# Mutating a nanobody against a prolyl isomerase

The target is a peptidyl-prolyl cis-trans isomerase from Chloroflexota.

Target sequence: MHACLSQLKTTPTPTAGSANPPALTGTPVNLSGGLQYYDVRVGCGPAAQSGSNVSLEYTSWLKRRGKKFDSSYDRQGQPLTFQLGQGKVIPGFDQGLDGMKQGGERIIIIPPALGYGAQANGPIPANSVLIFDVVMGSIS

Starting nanobody: QVQLVESGGGLVQAGGSLRLSCAASGFTLRNANVYWYRQAPGKEREWVAAIIRLSIGNEYADSVKGRFTISRDNAKNTVYLQMNSLKPEDTAVYYCYVRDDSDYWGQGTQVTVSA

Predicted starting complex, target first:
């Protein structure tokens, strides 16, 4: 299979930093613990896995009300960088990124047990389901 | 009502240090996403540092990485920005910002770094 070098440059980003969550279309991939994801676009090259260093952009919303609560785009697009699978982020984010490829875009639906739990967490209500839209940059 | 009040700004020579404080009243900073922004004269406001609930690590703009440290003291409901190895380019008004159901900005504190 050819590397999808030129195809990666036409990524639609209608939800980059947007106040409104993306429309969820198609059938999600179901993972353990009620975690789900939708690949908006599959990237190229080796897949991210536990131990990979990832650099990515994201936006997040509460599913119930569609309220945006965080975005790396609001930090002038400074990517979030961390080692995957090492507990550096909430469990559903850590698990939902597994298998992403460089340049891919994925929407991750995180149930409370893999997010911020059954108790309110600042502005995040108890038992919140979270929506993340992630654009993967580099993987190493 | 909800307030964010910055303090700790001032005049300092290049290479010096300052510690900015942002005290919150009317809501708790515990588990909030908290940010520092700055705005130099004639420039757009730019992000400097953040504590975000998504990750256990703090986030920094490339221009301040290794020199600035953001922290939070939940008991005092206060966020700090420790600024070391200051440069004239760090001269700006520094703003504390908190995002929750509403967006809250502090009034700003002036930092001036002389050559």
């Amino acid at each position: 299979m050819h590397a999808c070098l030129s195809q990666l440059k036409t990524t639609p980003t209608p939800t980059a930093g947007s106040a409104n969550p993306p429309a969820l279309t198609g059938t999600p991939v179901n993972l353990s613990g009620g975690l789900q994801y939708y690949d908006v676009r599959v990237g190229c090259g080796p897949a991210a896995q536990s131990g990979s260093n990832v650099s990515l952009e994201y936006t997040s919303w509460l599913k119930r009300r569609g309220k945006k609560f965080d975005s790396s785009y609001d930090r002038q697009g400074q990517p979030l960088t961390f080692q995957l699978g090492q507990g550096k982020v909430i469990p559903g984010f850590d698990q939902g990124l597994d298998g992403m490829k460089q340049g891919g875009e994925r929407i991750i639906i995180i149930p409370p047990a893999l997010g911020y739990g059954a108790q309110a967490n600042g502005p995040i209500p108890a038992n919140s389901v979270l929506i993340f839209d992630v654009v993967m940059g580099s993987i190493s | 009502q909800v307030q964010l009040v910055e303090s700790g700004g001032g005049l300092v020579q290049a290479g010096g240090s300052l510690r900015l404080s942002c005290a919150a009243s009317g809501f708790t900073l515990r588990n909030a996403n908290v940010y520092w922004y700055r705005q130099a004269p004639g420039k757009e406001r730019e992000w400097v540092a953040a504590i975000i609930r998504l990750s256990i690590g703090n986030e920094y703009a490339d221009s301040v990485k290794g020199r600035f440290t953001i922290s939070r003291d939940n008991a005092k409901n206060t966020v700090y920005l420790q600024m070391n190895s200051l440069k004239p380019e760090d001269t700006a008004v520094y703003y504390c910002y908190v995002r929750d159901d509403s967006d809250y900005w502090g009034q700003g504190t002036q930092v001036t770094v002389s050559a």

The site includes a hydrophobic pocket lined by target Tyr58, Leu80, Val89, Ile90, Phe93 and Phe132, a charged stretch from Arg64 to Arg75, and a loop around Pro123. The nanobody's CDR2 loop reaches into the pocket, while CDR1, CDR3 and the framework meet the surrounding surface. Numbering is sequential along each chain.

Structures and binding effects here are computed estimates, untested by experiment. Each mutant is compared with the template, the best nanobody so far, which stays in place until a mutant improves on it.

## Asn33Ile and Ser55Gly

Q: What do Asn33Ile and Ser55Gly do?

A: Predicted affinity falls sharply. Ile33 rests against target Phe69 and Asp70 but lacks asparagine's hydrogen bond to Asp70. Position 55 remains peripheral, while nanobody Arg53 loses target Pro123 and Ile124. Either mutation could be responsible.

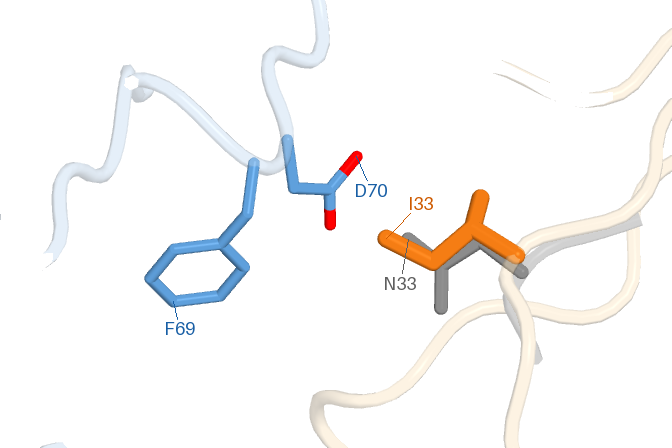
Asn33Ile beside Phe69 and Asp70, with the old side chain gray, the new one orange and target residues blue. Throughout, dashed lines are the polar contacts of just the one model drawn; a bond that most other predictions lack is treated as absent in the text.

## Leu54Val and Asp101Glu

Q: How does Leu54Val fare with Asp101Glu?

A: The mutant is predicted to bind far more weakly. The shorter Val54 loses target Leu80, Val89 and a hydrogen bond to Tyr116, suggesting an underfilled pocket. Glu101 also gives up aspartate's links to target Arg65 and Lys67.

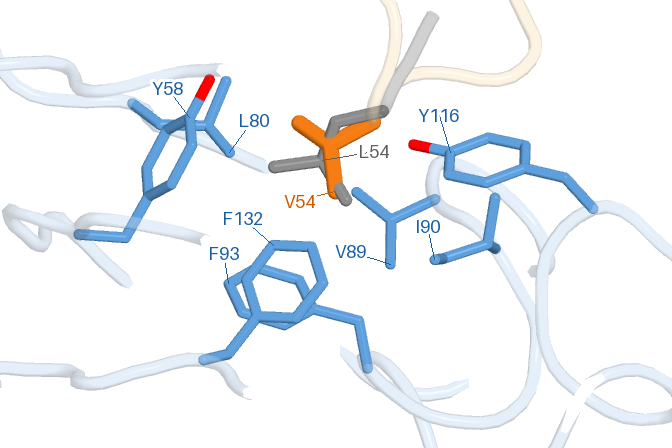
Leu54Val among target Tyr58, Leu80, Ile90 and Phe93.

## Ile52Trp and Arg53Met

Q: What happens with Ile52Trp and Arg53Met?

A: The calculation strongly disfavors them and cannot place the nanobody reliably. In the template, Ile52 only grazes the target, while Arg53 lies against target Tyr116, Pro123 and Ile124. Tryptophan may be too bulky, or methionine a poor substitute.

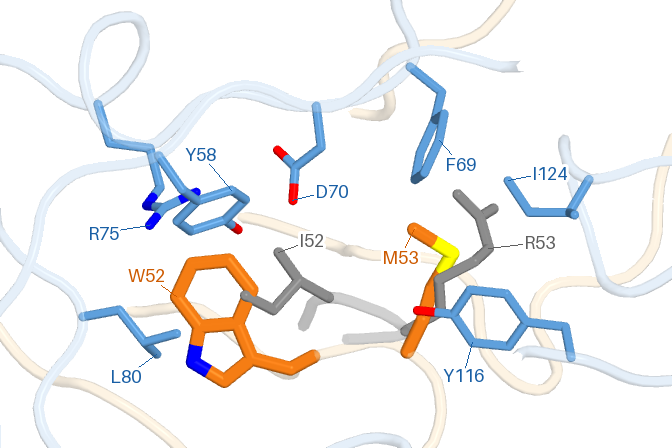
Ile52Trp and Arg53Met near target Tyr58, Arg75 and Tyr116.

## Glu59Arg and Arg99Glu

Q: What follows from two charge reversals, Glu59Arg and Arg99Glu?

A: This is expected to be a much weaker binder, with no dependable bound structure. Glu59 had little contact, but Arg99 formed a salt bridge with target Asp74, which glutamate would plausibly repel.

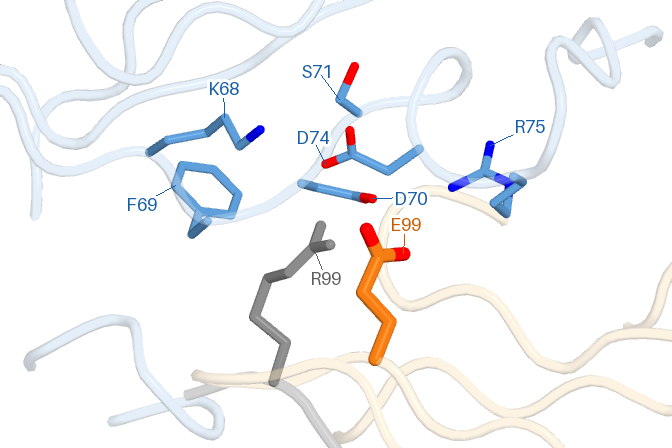
Arg99Glu near target Lys68, Phe69 and Asp74.

## Asn31His and Arg99Asn

Q: How do Asn31His and Arg99Asn compare with the template?

A: Predicted affinity falls. His31 preserves the contact with target Asn121, but Asn99 loses arginine's hold on target Phe69 and Asp74, the likelier cost.

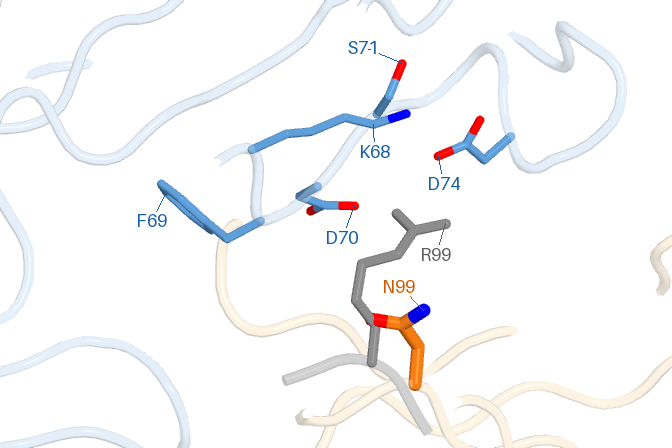
Arg99Asn beside target Phe69 and Asp74.

## Asn31Gly and Ile56Thr

Q: What is the effect of Asn31Gly with Ile56Thr?

A: Predicted affinity is about unchanged. Gly31 retains little contact with target Asn121, while Thr56 keeps the backbone hydrogen bond to target Lys88 and adds another through its hydroxyl. Loss and gain may cancel.

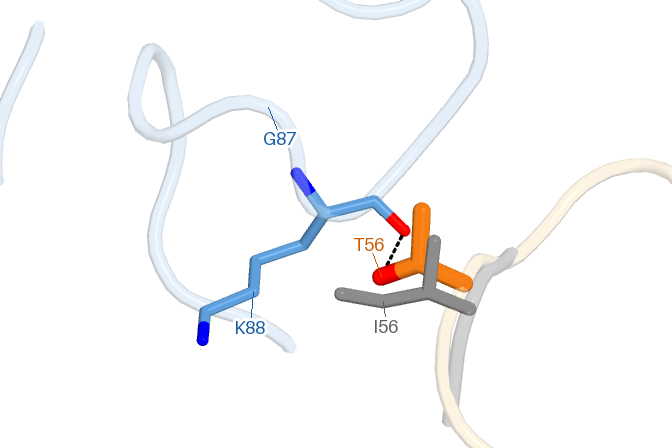
Ile56Thr beside target Gly87 and Lys88.

## Ser55Asp and Asp100Asn

Q: Where do Ser55Asp and Asp100Asn lead?

A: The mutant is predicted to bind much more weakly, and its placement is uncertain. Ser55 sat near target Leu80 and Val89, greasy neighbors that may not suit a carboxylate. Changing Asp100, which touched target Pro123, could also contribute.

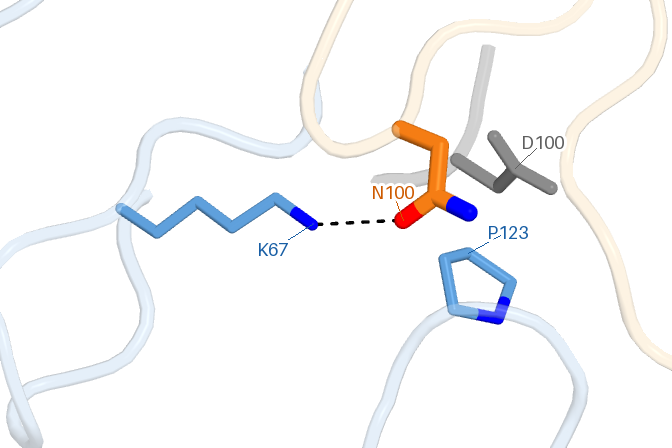
Asp100Asn with target Lys67 and Pro123.

## Ile56Leu and Arg99His

Q: What about Ile56Leu and Arg99His?

A: The calculation disfavors the pair. Leu56 keeps its backbone bond to target Lys88 and shifts its packing to Val89. His99 touches target Asp74 but loses the salt bridge and the Phe69 contact, probably because it is shorter and mostly uncharged.

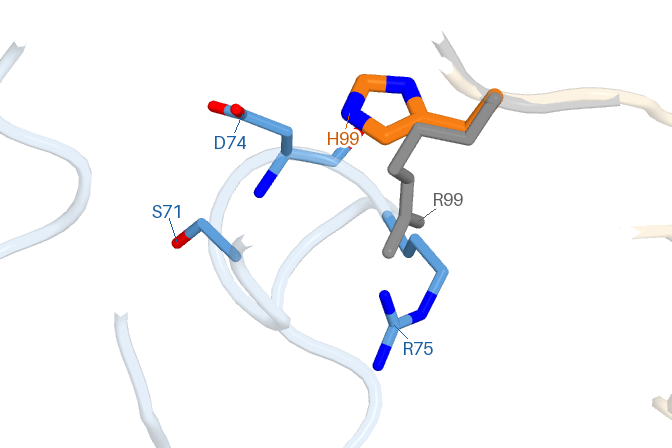
Arg99His near target Asp74 and Arg75, with the old binder overlaid on the new pose.

## Glu59Lys and Asp100Glu

Q: How does the design respond to Glu59Lys and Asp100Glu?

A: Predicted affinity drops steeply. Lys59 gains contacts with target Leu80 and Thr81, but Glu100 only skims target Pro123. Nanobody Trp47 and Asp62 also lose hydrogen bonds to target Gln76 and Gln78, which may outweigh the gains.

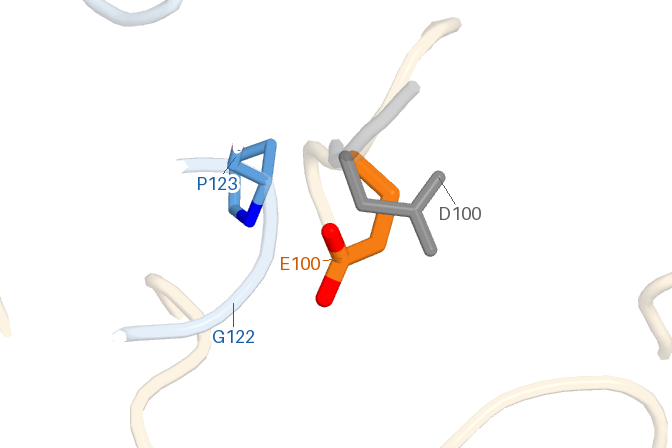
Asp100Glu beside target Gly122 and Pro123.

## Arg53Gln and Asp101Glu

Q: What comes of Arg53Gln with Asp101Glu?

A: The mutant is predicted to bind more tightly and becomes the template. Gln53 stays against target Tyr116 and trades packing with Pro123 and Ile124 for hydrogen bonds to Asn121, which nanobody Asn31 now bonds to as well. Glu101 keeps the backbone bond to target Lys67 but loses the Arg65 salt bridge. The amide network is a plausible source of the gain, though Arg53Gln is not tested alone.

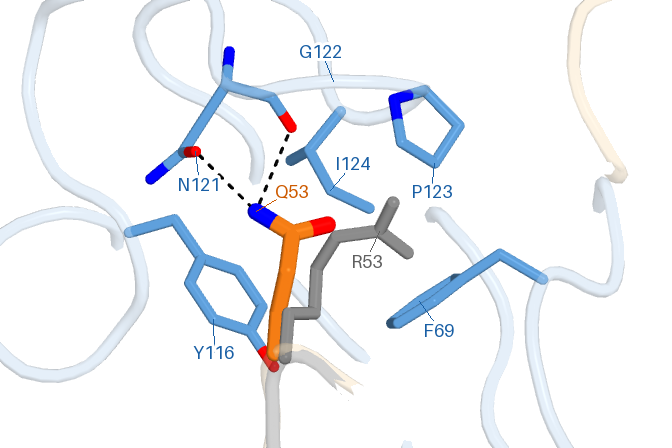
Arg53Gln among target Tyr116, Asn121 and Pro123.

## Tyr35Trp and Ser55Trp

Q: What do two tryptophans, Tyr35Trp and Ser55Trp, do?

A: They are heavily disfavored by the calculation, which finds no convincing complex. Trp35 removes the hydroxyl that bonded to target Asp70, and Trp55 replaces a small residue beside target Leu80 and Val89. Either ring might crowd the interface.

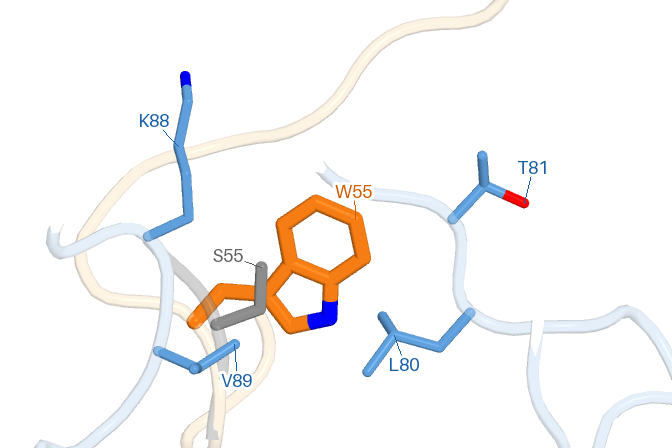
Ser55Trp near target Leu80, Lys88 and Val89.

## Ser55Tyr and Ile56Gln

Q: How do Ser55Tyr and Ile56Gln fare?

A: Predicted binding stays about level. Tyr55 packs against target Leu80, Phe82, Lys88 and Val89, where serine made little contact, and Gln56 adds a hydrogen bond to target Gly87. The contacts do not explain the lack of gain.

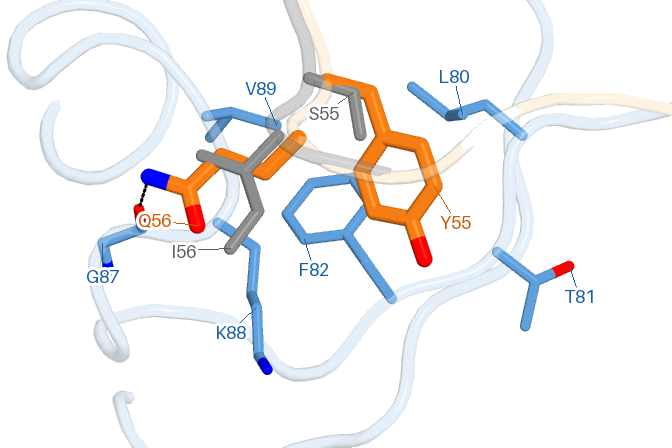
Ser55Tyr and Ile56Gln with target Leu80, Phe82, Gly87 and Lys88.

## Ala50Gly and Ser55Tyr

Q: What if Ser55Tyr comes with Ala50Gly?

A: The calculation again shows no real preference. Tyr55 makes the same contacts, Gly50 loses alanine's faint touch on target Arg75, and nanobody Ile52 settles against that arginine.

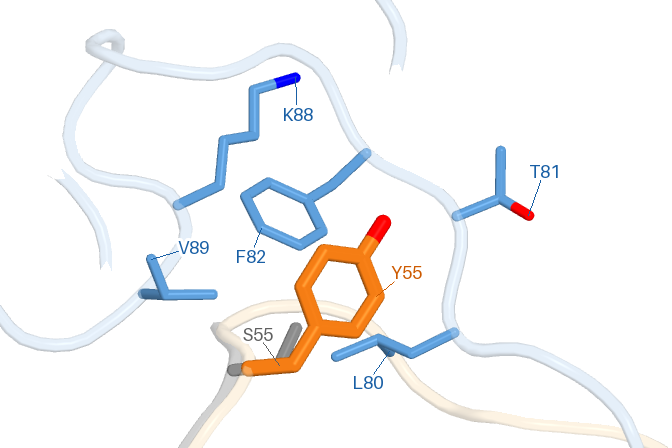
Ser55Tyr beside target Leu80, Phe82 and Val89.

## Arg30Ile and Tyr35Lys

Q: What changes with Arg30Ile and Tyr35Lys?

A: The mutant is expected to be a weaker binder. Position 30 hardly engages the target either way. Lys35 loses tyrosine's bond to target Asp70 and may be repelled by target Arg75, while nanobody Arg99 loses its salt bridge.

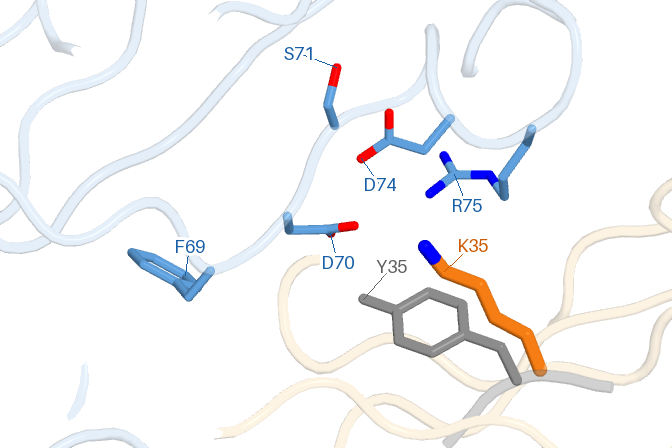
Tyr35Lys near target Asp70 and Arg75.

## Leu54Glu and Glu101Val

Q: How do Leu54Glu and Glu101Val affect binding?

A: Predicted affinity plunges, and no trustworthy pose emerges. Burying Glu54's charge in the hydrophobic pocket would probably be costly. The share due to Val101, at a position whose backbone bonded to target Lys67, is unknown.

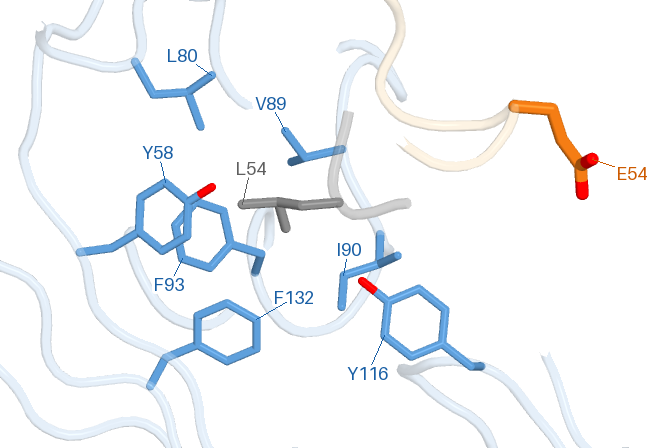
Leu54Glu overlaid on the template's pose, among target Tyr58, Ile90, Phe93 and Phe132.

## Tyr35Glu and Ile52Val

Q: What results from Tyr35Glu with Ile52Val?

A: Much weaker binding is predicted. Glu35 touches target Arg75 but loses the bond to Asp70, which may repel it. Val52 stays marginal, and nanobody Tyr60 and Asp62 lose their backbone bonds to target Gln78.

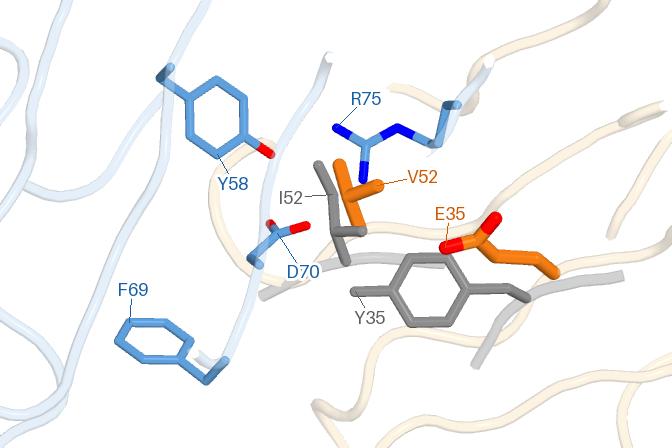
Tyr35Glu and Ile52Val near target Tyr58, Asp70 and Arg75.

## Ser55Val and Asp100Gly

Q: What about Ser55Val and Asp100Gly?

A: Predicted affinity rises, making this mutant the template. Val55 packs against target Leu80 and Val89, which serine only brushed. Gly100 keeps a backbone bond to target Lys67, while nanobody Phe27 and Val98 gain contact with target Pro123. Valine may suit its nonpolar neighbors and glycine may let the loops approach, but their effects cannot be separated.

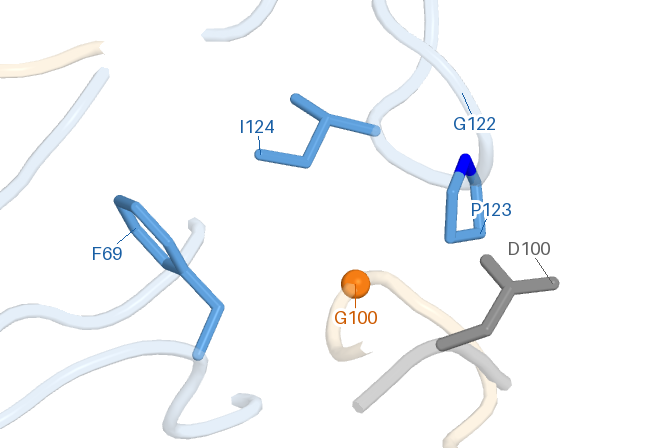
Asp100Gly near target Phe69, Gly122 and Pro123.

## Tyr35Ser and Gly100Phe

Q: How does Tyr35Ser fare with Gly100Phe?

A: The mutant is predicted to bind more weakly. Ser35 loses tyrosine's hydrogen bonds to target Phe69 and Asp70, presumably for lack of reach. Phe100 meets target Gly122 and Pro123, but nanobody Phe27 and Val98 lose that proline.

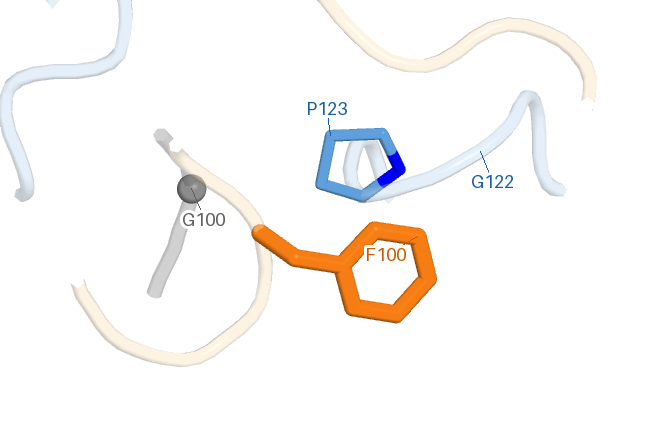
Gly100Phe beside target Gly122 and Pro123, with the old binder overlaid on the new pose.

## Arg53Gln, Ser55Val, Asp100Gly and Asp101Glu together

The best design carries these four mutations. Its interface is modeled with confidence, and it is predicted to bind far more tightly than the starting nanobody.

Final sequence: QVQLVESGGGLVQAGGSLRLSCAASGFTLRNANVYWYRQAPGKEREWVAAIIQLVIGNEYADSVKGRFTISRDNAKNTVYLQMNSLKPEDTAVYYCYVRGESDYWGQGTQVTVSA

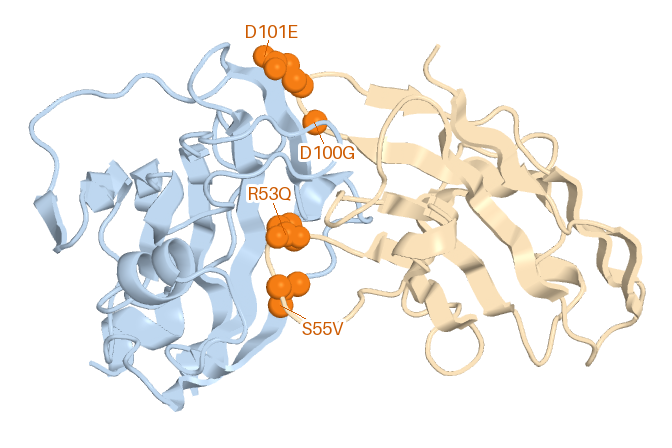
The final complex, with the target pale blue, the nanobody pale orange and the mutated side chains as orange spheres.

## What this target wants

The predictions favor leucine at nanobody position 54 to fill the hydrophobic pocket. Beside it, they favor a glutamine at 53 that bonds to target Asn121 and a compact nonpolar residue at 55. Position 56 bonds through its backbone and appears more tolerant.

Along the charged stretch, they favor keeping nanobody Tyr35 for target Asp70 and nanobody Arg99 for target Asp74, since every mutant replacing either is disfavored. Glycine at 100 accompanies closer packing around target Pro123. Framework Tyr37 and Trp47 also make contacts but are never varied.

The calculations argue against shrinking or charging position 54, placing aspartate or tryptophan at 55, and disturbing framework bonds to target Gln76 and Gln78. Because the mutations come in pairs, each of these preferences remains an inference.